A tryptophan, accompanied by several glutamates, marks the site examined here on gamma-glutamylcyclotransferase from Leptolyngbya. The binder is a helical minibinder of 73 residues. Nothing is measured in the laboratory: every structure and every outcome is a computed prediction.

Target sequence: MVIRVFVYGSLKPGEVNYKRYCQGRVTSEEEAIARGDLYDFPHLGYPAMTGGSSLVYGYVLSFDDPTLLQSLDWLEEYDPHRPVEENEYYREIIEVEGCDRQPLGQAWCYLMHPDKILTLRGVQVASGKWASRQAFFPDAV

Starting binder sequence: SRKDEIRNEFARKLSKLKENPSDEIQKEIEDLISSLAKSGDPDYRSLAEQFYRALKKNPPDNQDFSLYERVFQ

Structure prediction before any mutation:
């Protein structure tokens, strides 16, 4: 059974958590686009996605091993037995598209409730593209 | 505000950890989180939880020891 997850943050190929959790365990990775709004948390160093009408750029990771999904749930601190508002992230099945906007089918996606965006002082990323801060933080930080 | 100062302190330490990973910086972050969690103030406990999650999601890049040694010594 193939499991597919749309990733847009630290789980993307080339990011630290891809190496920790996904490398050697995924069967494929494809650049993809999903509908939603993307936020950064500058003091926390990771992003979140909400529902919305913008475009979010990332990858669909495909894998056979359900224990990888359990590992990702642990990383995102998602527990399916808790109300959504008590989880930092929750996951839903969403529609994804390729870079040419052709449908790629469905994938799991970790989303954050909009109320938590405000609480965590999220800043919208209009480009829909997040990467870890490879450039330096300002020296004053 | 005092909470903003704490957020800025965490952000600065996290940035240092990511650019120049070390046990010393990681311990400084863990000590900050622990101090906030033990303060007895619910707002500081909430910050501690946020920072712990951030540290968990921003681990040092230790999958490439040779890269780490070349860049950070």
């Amino acid at each position: 059974m193939v499991i597919r997850v749309f990733v847009y943050g630290s789980l993307k190929p080339g990011e630290v958590n891809y190496k920790r959790y996904c490398q050697g365990r995924v069967t494929s990775e494809e650049e993809a686009i999903a509908r939603g709004d993307l936020y950064d948390f500058p003091h926390l160093g990771y992003p979140a996605m909400t529902g919305g009408s913008s475009l979010v750029y990332g990858y669909v990771l495909s894998f056979d091993d359900p224990t990888l999904l359990q590992s990702l749930d642990w990383l995102e601190e998602y527990d399916p037995h808790r109300p959504v508002e008590e989880n930092e992230y929750y996951r839903e099945i969403i529609e994804v598209e390729g870079c040419d906007r052709q449908p790629l089918g469905q994938a799991w996606c970790y989303l954050m409730h909009p109320d938590k965006i405000l609480t965590l002082r999220g800043v919208q990323v209009a480009s829909g593209k997040w990467a870890s801060r490879q450039a330096f933080f300002p020296d004053a930080v | 505000s005092r909470k903003d100062e704490i957020r800025n302190e965490f952000a600065r330490k996290l940035s240092k950890l990511k650019e120049n990973p070390s046990d010393e910086i990681q311990k400084e972050i863990e000590d900050l989180i622990s101090s906030l969690a033990k303060s007895g103030d619910p707002d500081y406990r909430s910050l501690a939880e946020q920072f712990y999650r951030a540290l968990k999601k921003n681990p040092p890049d230790n999958q490439d020891f040779s890269l780490y040694e070349r860049v950070f010594q």

At the outset, binder helix 1 lies against target H43, L44 and R121. Helix 3 runs past target L44 and Y46 to W74, E76, E77 and E88, and the following loop meets target V16 and R20. Below, residues belong to the binder unless marked as the target's. Each mutant is built on and compared with the current lead, initially the starting design.

## Mutant 1

With R to H at position 53 and P to R at position 60, the binder is predicted to engage the target less strongly than the current lead. R53, in helix 3, forms salt bridges with target E77 and E88, while loop residue P60 only grazes target R20. The mutant has no reliable pose. The shorter, mostly neutral histidine may fail to hold the glutamates, but the edits are not separated.

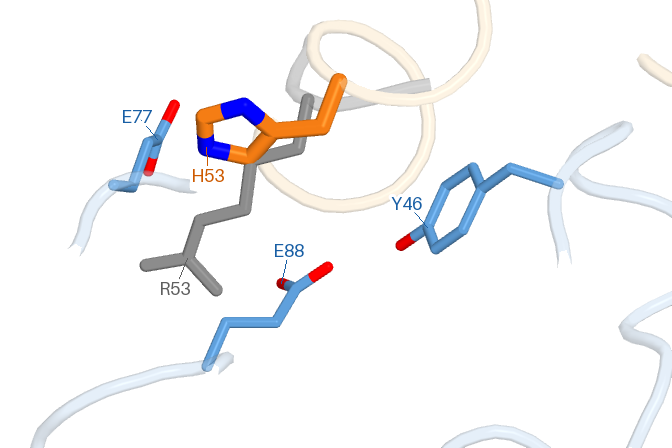
R to H at position 53, overlaid on the earlier pose near target Y46, E77 and E88, with the old side chain gray, the new one orange and target residues blue. These views use one predicted model apiece and draw its polar contacts as dashes; a bond that most other predictions lack is treated as absent in the text.

## Mutant 2

This mutant combines R to M at position 7, K to L at position 18 and R to A at position 53. Its predicted binding is weaker. In helix 1, R7 rests against target H43 and R121, and K18 is peripheral. No convincing complex emerges. Loss of the R53 salt bridges is a plausible cause, though all three edits may contribute.

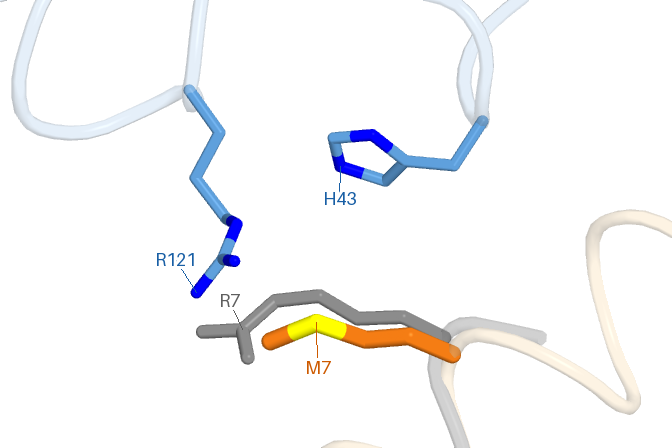
R to M at position 7, overlaid on the earlier pose near target H43 and R121.

## Mutant 3

The computed consequence of R to A at position 53 alone is greatly weakened binding. The model cannot place the binder with confidence. Alanine offers neither the charge nor the reach to meet target E77 and E88, which suggests that R53 anchors the interface.

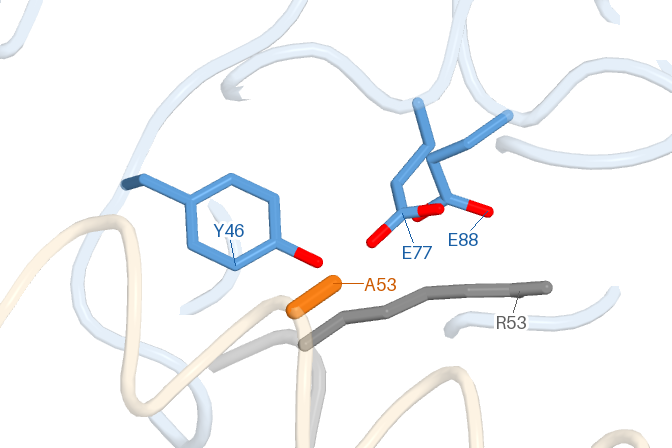
R to A at position 53, with target Y46, E77 and E88.

## Mutant 4

With N to D at position 62, modelled binding is impaired. Loop residue N62 has no stable target contact, whereas D62 forms a salt bridge with target K19. Elsewhere, K57 gains a backbone hydrogen bond to target S10 and trades its hydrogen bond to target Y89 for packing, while N58 loses its hydrogen bond to the target L44 backbone. The new charge pair apparently does not repay this rearrangement.

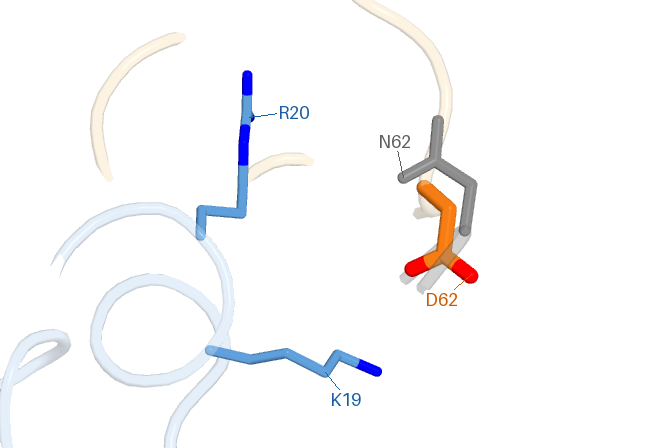
N to D at position 62, with target K19 and R20.

## Mutant 5

With N to M at position 58 and P to L at position 59, the binder is expected to engage the target far less strongly. N58, at the end of helix 3, hydrogen-bonds to the target L44 backbone, and P59 lies against target V16 and R20. The mutant's pose is uncertain. Methionine cannot replace the amide's hydrogen bond, although the loop edit may also matter.

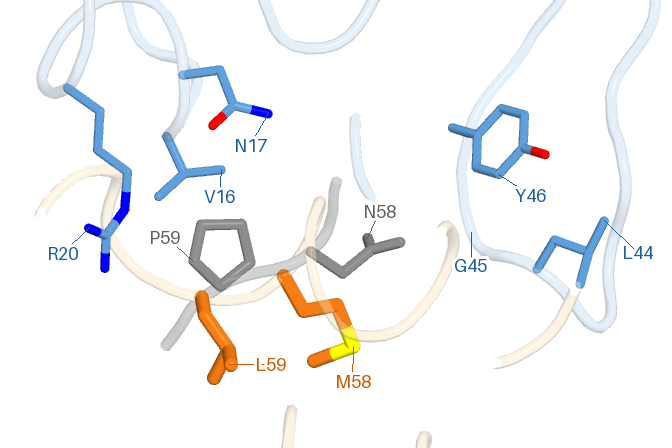
P to L at position 59 and N to M at position 58, overlaid on the earlier pose near target V16, N17, R20, L44, G45 and Y46.

## Mutant 6

The edits are K to E at position 16, P to H at position 59 and Q to F at position 63. Predicted binding is much weaker, and no dependable pose results. Of the original residues, only P59 contacts the target steadily. Histidine may fit poorly beside target V16 and R20, but its effect is not isolated.

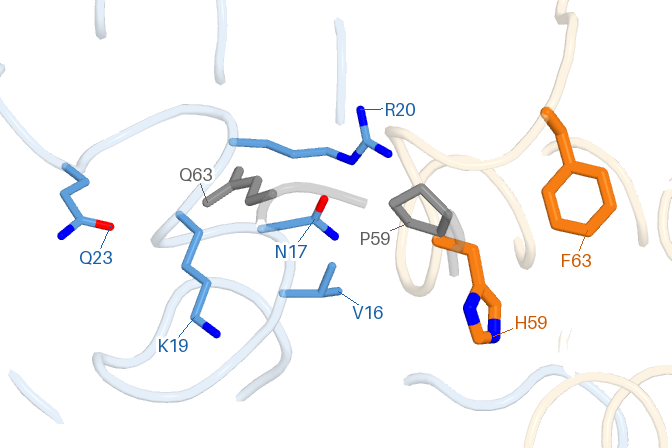
P to H at position 59 and Q to F at position 63, overlaid on the earlier pose near target V16, N17, K19, R20 and Q23.

## Mutant 7

Together, D to N at position 4 and F to V at position 10 weaken computed binding. In helix 1, D4 pairs with target R121 and F10 touches target H43 and L44. The mutant's placement is unresolved, and either the lost charge or the lost aromatic bulk could be responsible.

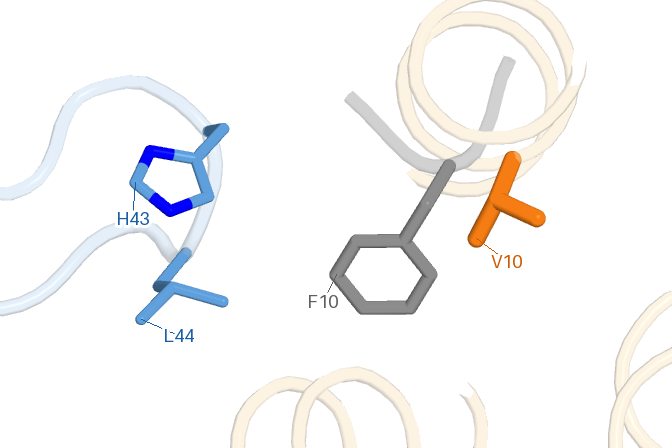
F to V at position 10, with target H43 and L44.

## Mutant 8

With R to N at position 53, predicted binding is severely impaired. As with alanine, no reliable complex forms in the model. A short, neutral amide appears unable to replace arginine's salt bridges with target E77 and E88, so polarity alone seems insufficient.

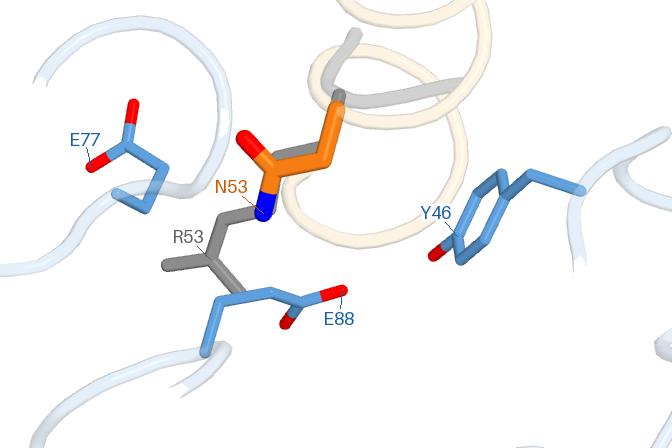
R to N at position 53, with target Y46, E77 and E88.

## Mutant 9

With P to V at position 59, Q to F at position 63 and E to K at position 69, the binder is predicted to engage the target more strongly. V59 replaces proline's packing on target V16 and R20 with a backbone hydrogen bond to the latter, and F65 in helix 4 now meets target W74. Positions 63 and 69 lack steady target contacts before and after. The loop may settle more favorably, but no single edit can be credited. This mutant becomes the current lead.

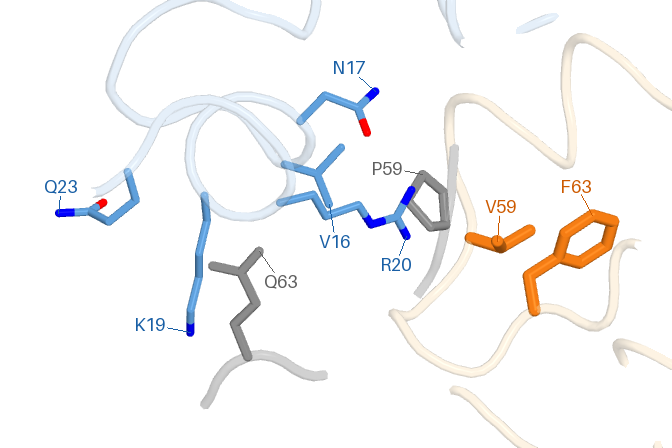
P to V at position 59 and Q to F at position 63, with target V16, N17, K19, R20 and Q23.

## Mutant 10

This mutant carries L to F at position 14, and its modelled binding is weaker. L14, in helix 1, only brushes target H43 and L44, yet the mutant has no trustworthy pose. The larger ring may crowd the interface or the binder's own core.

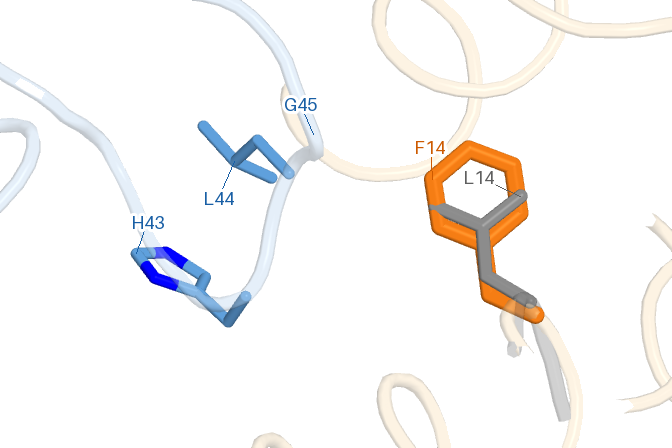
L to F at position 14, with target H43, L44 and G45.

## Mutant 11

The predicted consequence of N to Q at position 58 is essentially preserved binding. Glutamine keeps asparagine's hydrogen bond to the target L44 backbone and its packing on target G45, although K57 loses its hydrogen bond to target Y89. Either amide seems to serve, and the current lead retains N58.

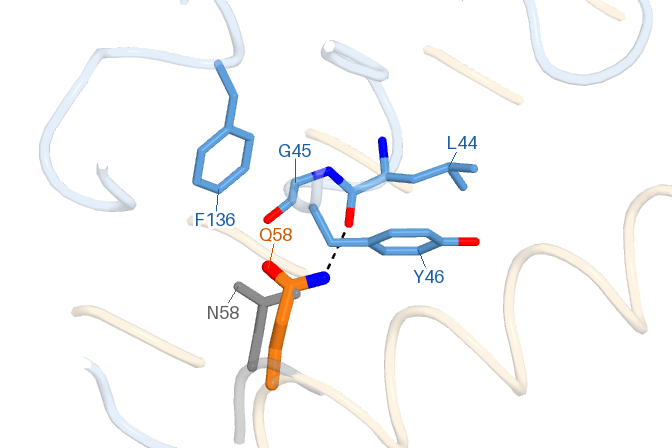
N to Q at position 58, with target L44, G45, Y46 and F136.

## Mutant 12

With K to E at position 16, F to D at position 65 and S to D at position 66, computed binding is about unchanged. Positions 16 and 66 remain without steady target contacts. D65 touches target W74 as F65 does, and F63 joins it, perhaps compensating for the lost ring. These edits are not carried forward.

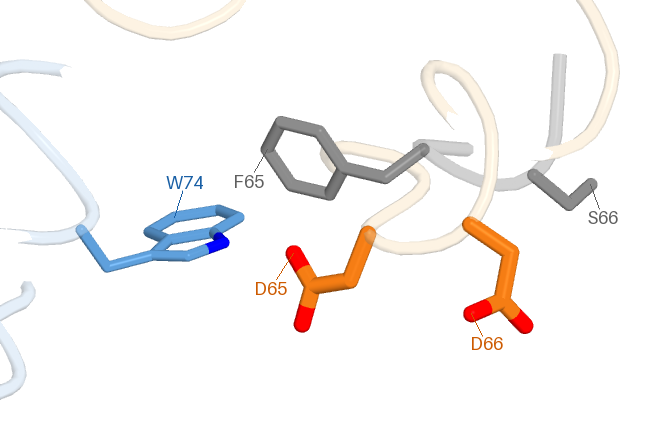
F to D at position 65 and S to D at position 66, with target W74.

## Mutant 13

With K to E at position 18, R to K at position 53 and P to V at position 60, the binder is expected to engage the target less strongly. K53 keeps the salt bridge to target E88 but merely packs against target E77. E18 grazes target R133, and V60 sits more firmly on target R20 than P60 does. Lysine may bridge the glutamates less well than arginine's broad guanidinium group, though the edit is not isolated.

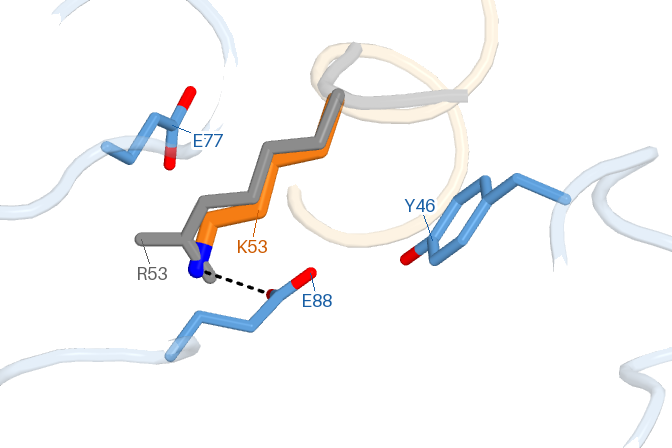
R to K at position 53, with target Y46, E77 and E88.

## Mutant 14

The edits are R to Y at position 53 and V to W at position 59. Predicted binding is weaker. Y53 reaches target E77 and E88 but cannot form salt bridges. W59 loses the backbone hydrogen bond to target R20 and skims target F136, which N58 now also touches. R7 and A11 lose packing on target R121 and H43, respectively. Bulk at position 53 may hold a pose without replacing the charge.

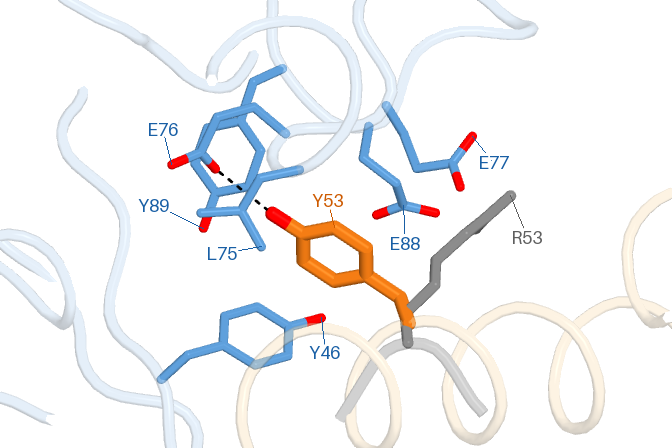
R to Y at position 53, with target Y46, L75, E76, E77, E88 and Y89.

## Mutant 15

Combining R to K at position 53 with N to L at position 58 weakens modelled binding. Lysine again forms its salt bridge only with target E88. L58 gives up the contacts with target L44 and G45, its backbone instead hydrogen-bonding to target R20, and K56 leaves target L75. Either edit could account for the decline.

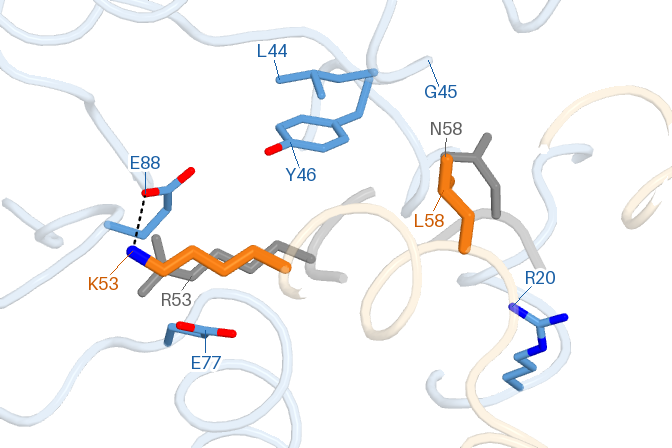
R to K at position 53 and N to L at position 58, with target R20, L44, G45, Y46, E77 and E88.

## Mutant 16

With R to Q at position 7, predicted binding is impaired. Glutamine removes a like-charge pairing with target R121 and hydrogen-bonds to it instead. However, R7's packing on target H43 and R121 disappears, the binder shifts, and F51 loses target L44. That packing appears to outweigh the repulsion.

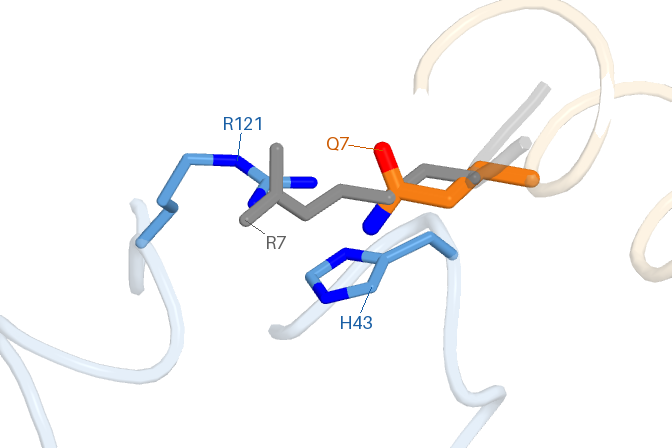
R to Q at position 7, with target H43 and R121.

## Mutant 17

With E to L at position 9 and K to E at position 16, the binder is predicted to engage the target more strongly. Neither helix 1 position contacts the target steadily, before or after. K57 gains packing on target E76, and P60 on target V16, suggesting an indirect effect that cannot be assigned to either edit. This mutant becomes the current lead.

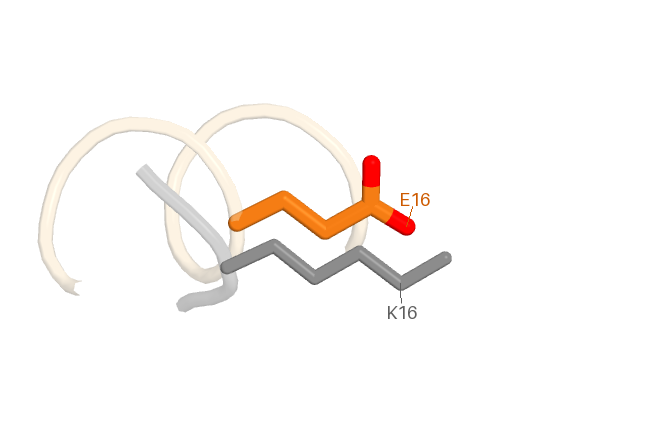
K to E at position 16, with no target residue close enough to draw.

## Mutant 18

This mutant carries N to L at position 62 alone, and its computed binding is stronger. Neither residue has a stable target contact, and K57 loses its packing on target E76, so the contacts do not explain the gain. This mutant becomes the current lead.

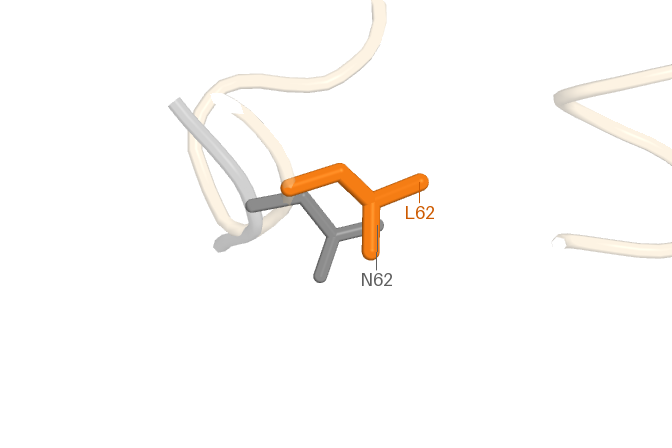
N to L at position 62, with no target residue close enough to draw.

## Mutant 19

The predicted consequence of E to R at position 49, V to F at position 59 and F to E at position 65 is weakened binding. R49, in helix 3, gains a salt bridge with target E77 but approaches the like charge of target R82. Position 59 lacks steady contact with either residue, E65 still touches target W74, and N58 loses target G45. The cause is not isolated, and the current lead stands.

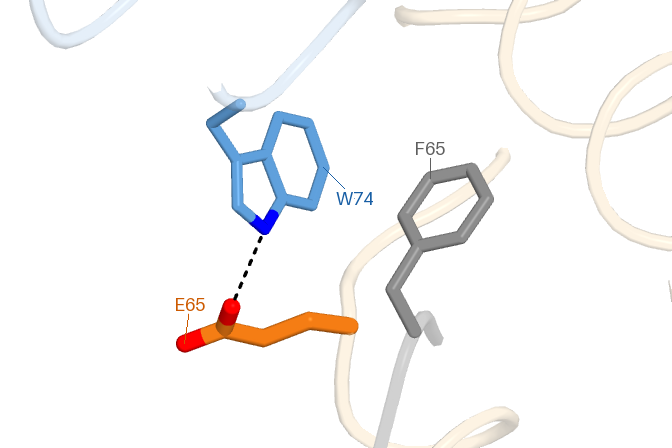
F to E at position 65, with target W74.

## The resulting design

Mutant 18 is the best design overall, with a confidently modelled interface and far stronger predicted binding than the start. It carries E to L at position 9, K to E at 16, P to V at 59, N to L at 62, Q to F at 63 and E to K at 69.

Final binder sequence: SRKDEIRNLFARKLSELKENPSDEIQKEIEDLISSLAKSGDPDYRSLAEQFYRALKKNVPDLFDFSLYKRVFQ

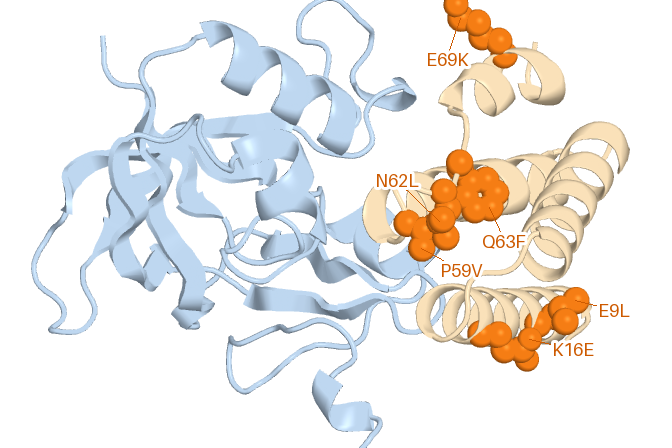
The final complex, with the target pale blue, the binder pale orange and side chains that differ from the start as orange spheres.

## What the target favors

The predictions most clearly favor arginine at position 53, long and positively charged, bridging target E77 and E88. K56 and K57 also meet this acidic patch, at target E77 and E76, though neither is tested. Position 58 suits an amide that hydrogen-bonds to the target L44 backbone. Helix 1 is best served by R7 against target H43 and R121, with D4 pairing with the latter. F51 and A54 provide nonpolar cover for target L44, P60 and D61 meet target R20, and F65 touches target W74, where a ring appears optional.

The predictions argue against short or neutral residues at position 53, phenylalanine at 14, glutamine at 7 and, less certainly, nonpolar residues at 58. At position 62 they prefer leucine and disfavor aspartate, despite its added salt bridge. None of the retained edits contacts the target steadily in the final model, so the favored approach is to preserve the charged core of the interface and vary the positions around it.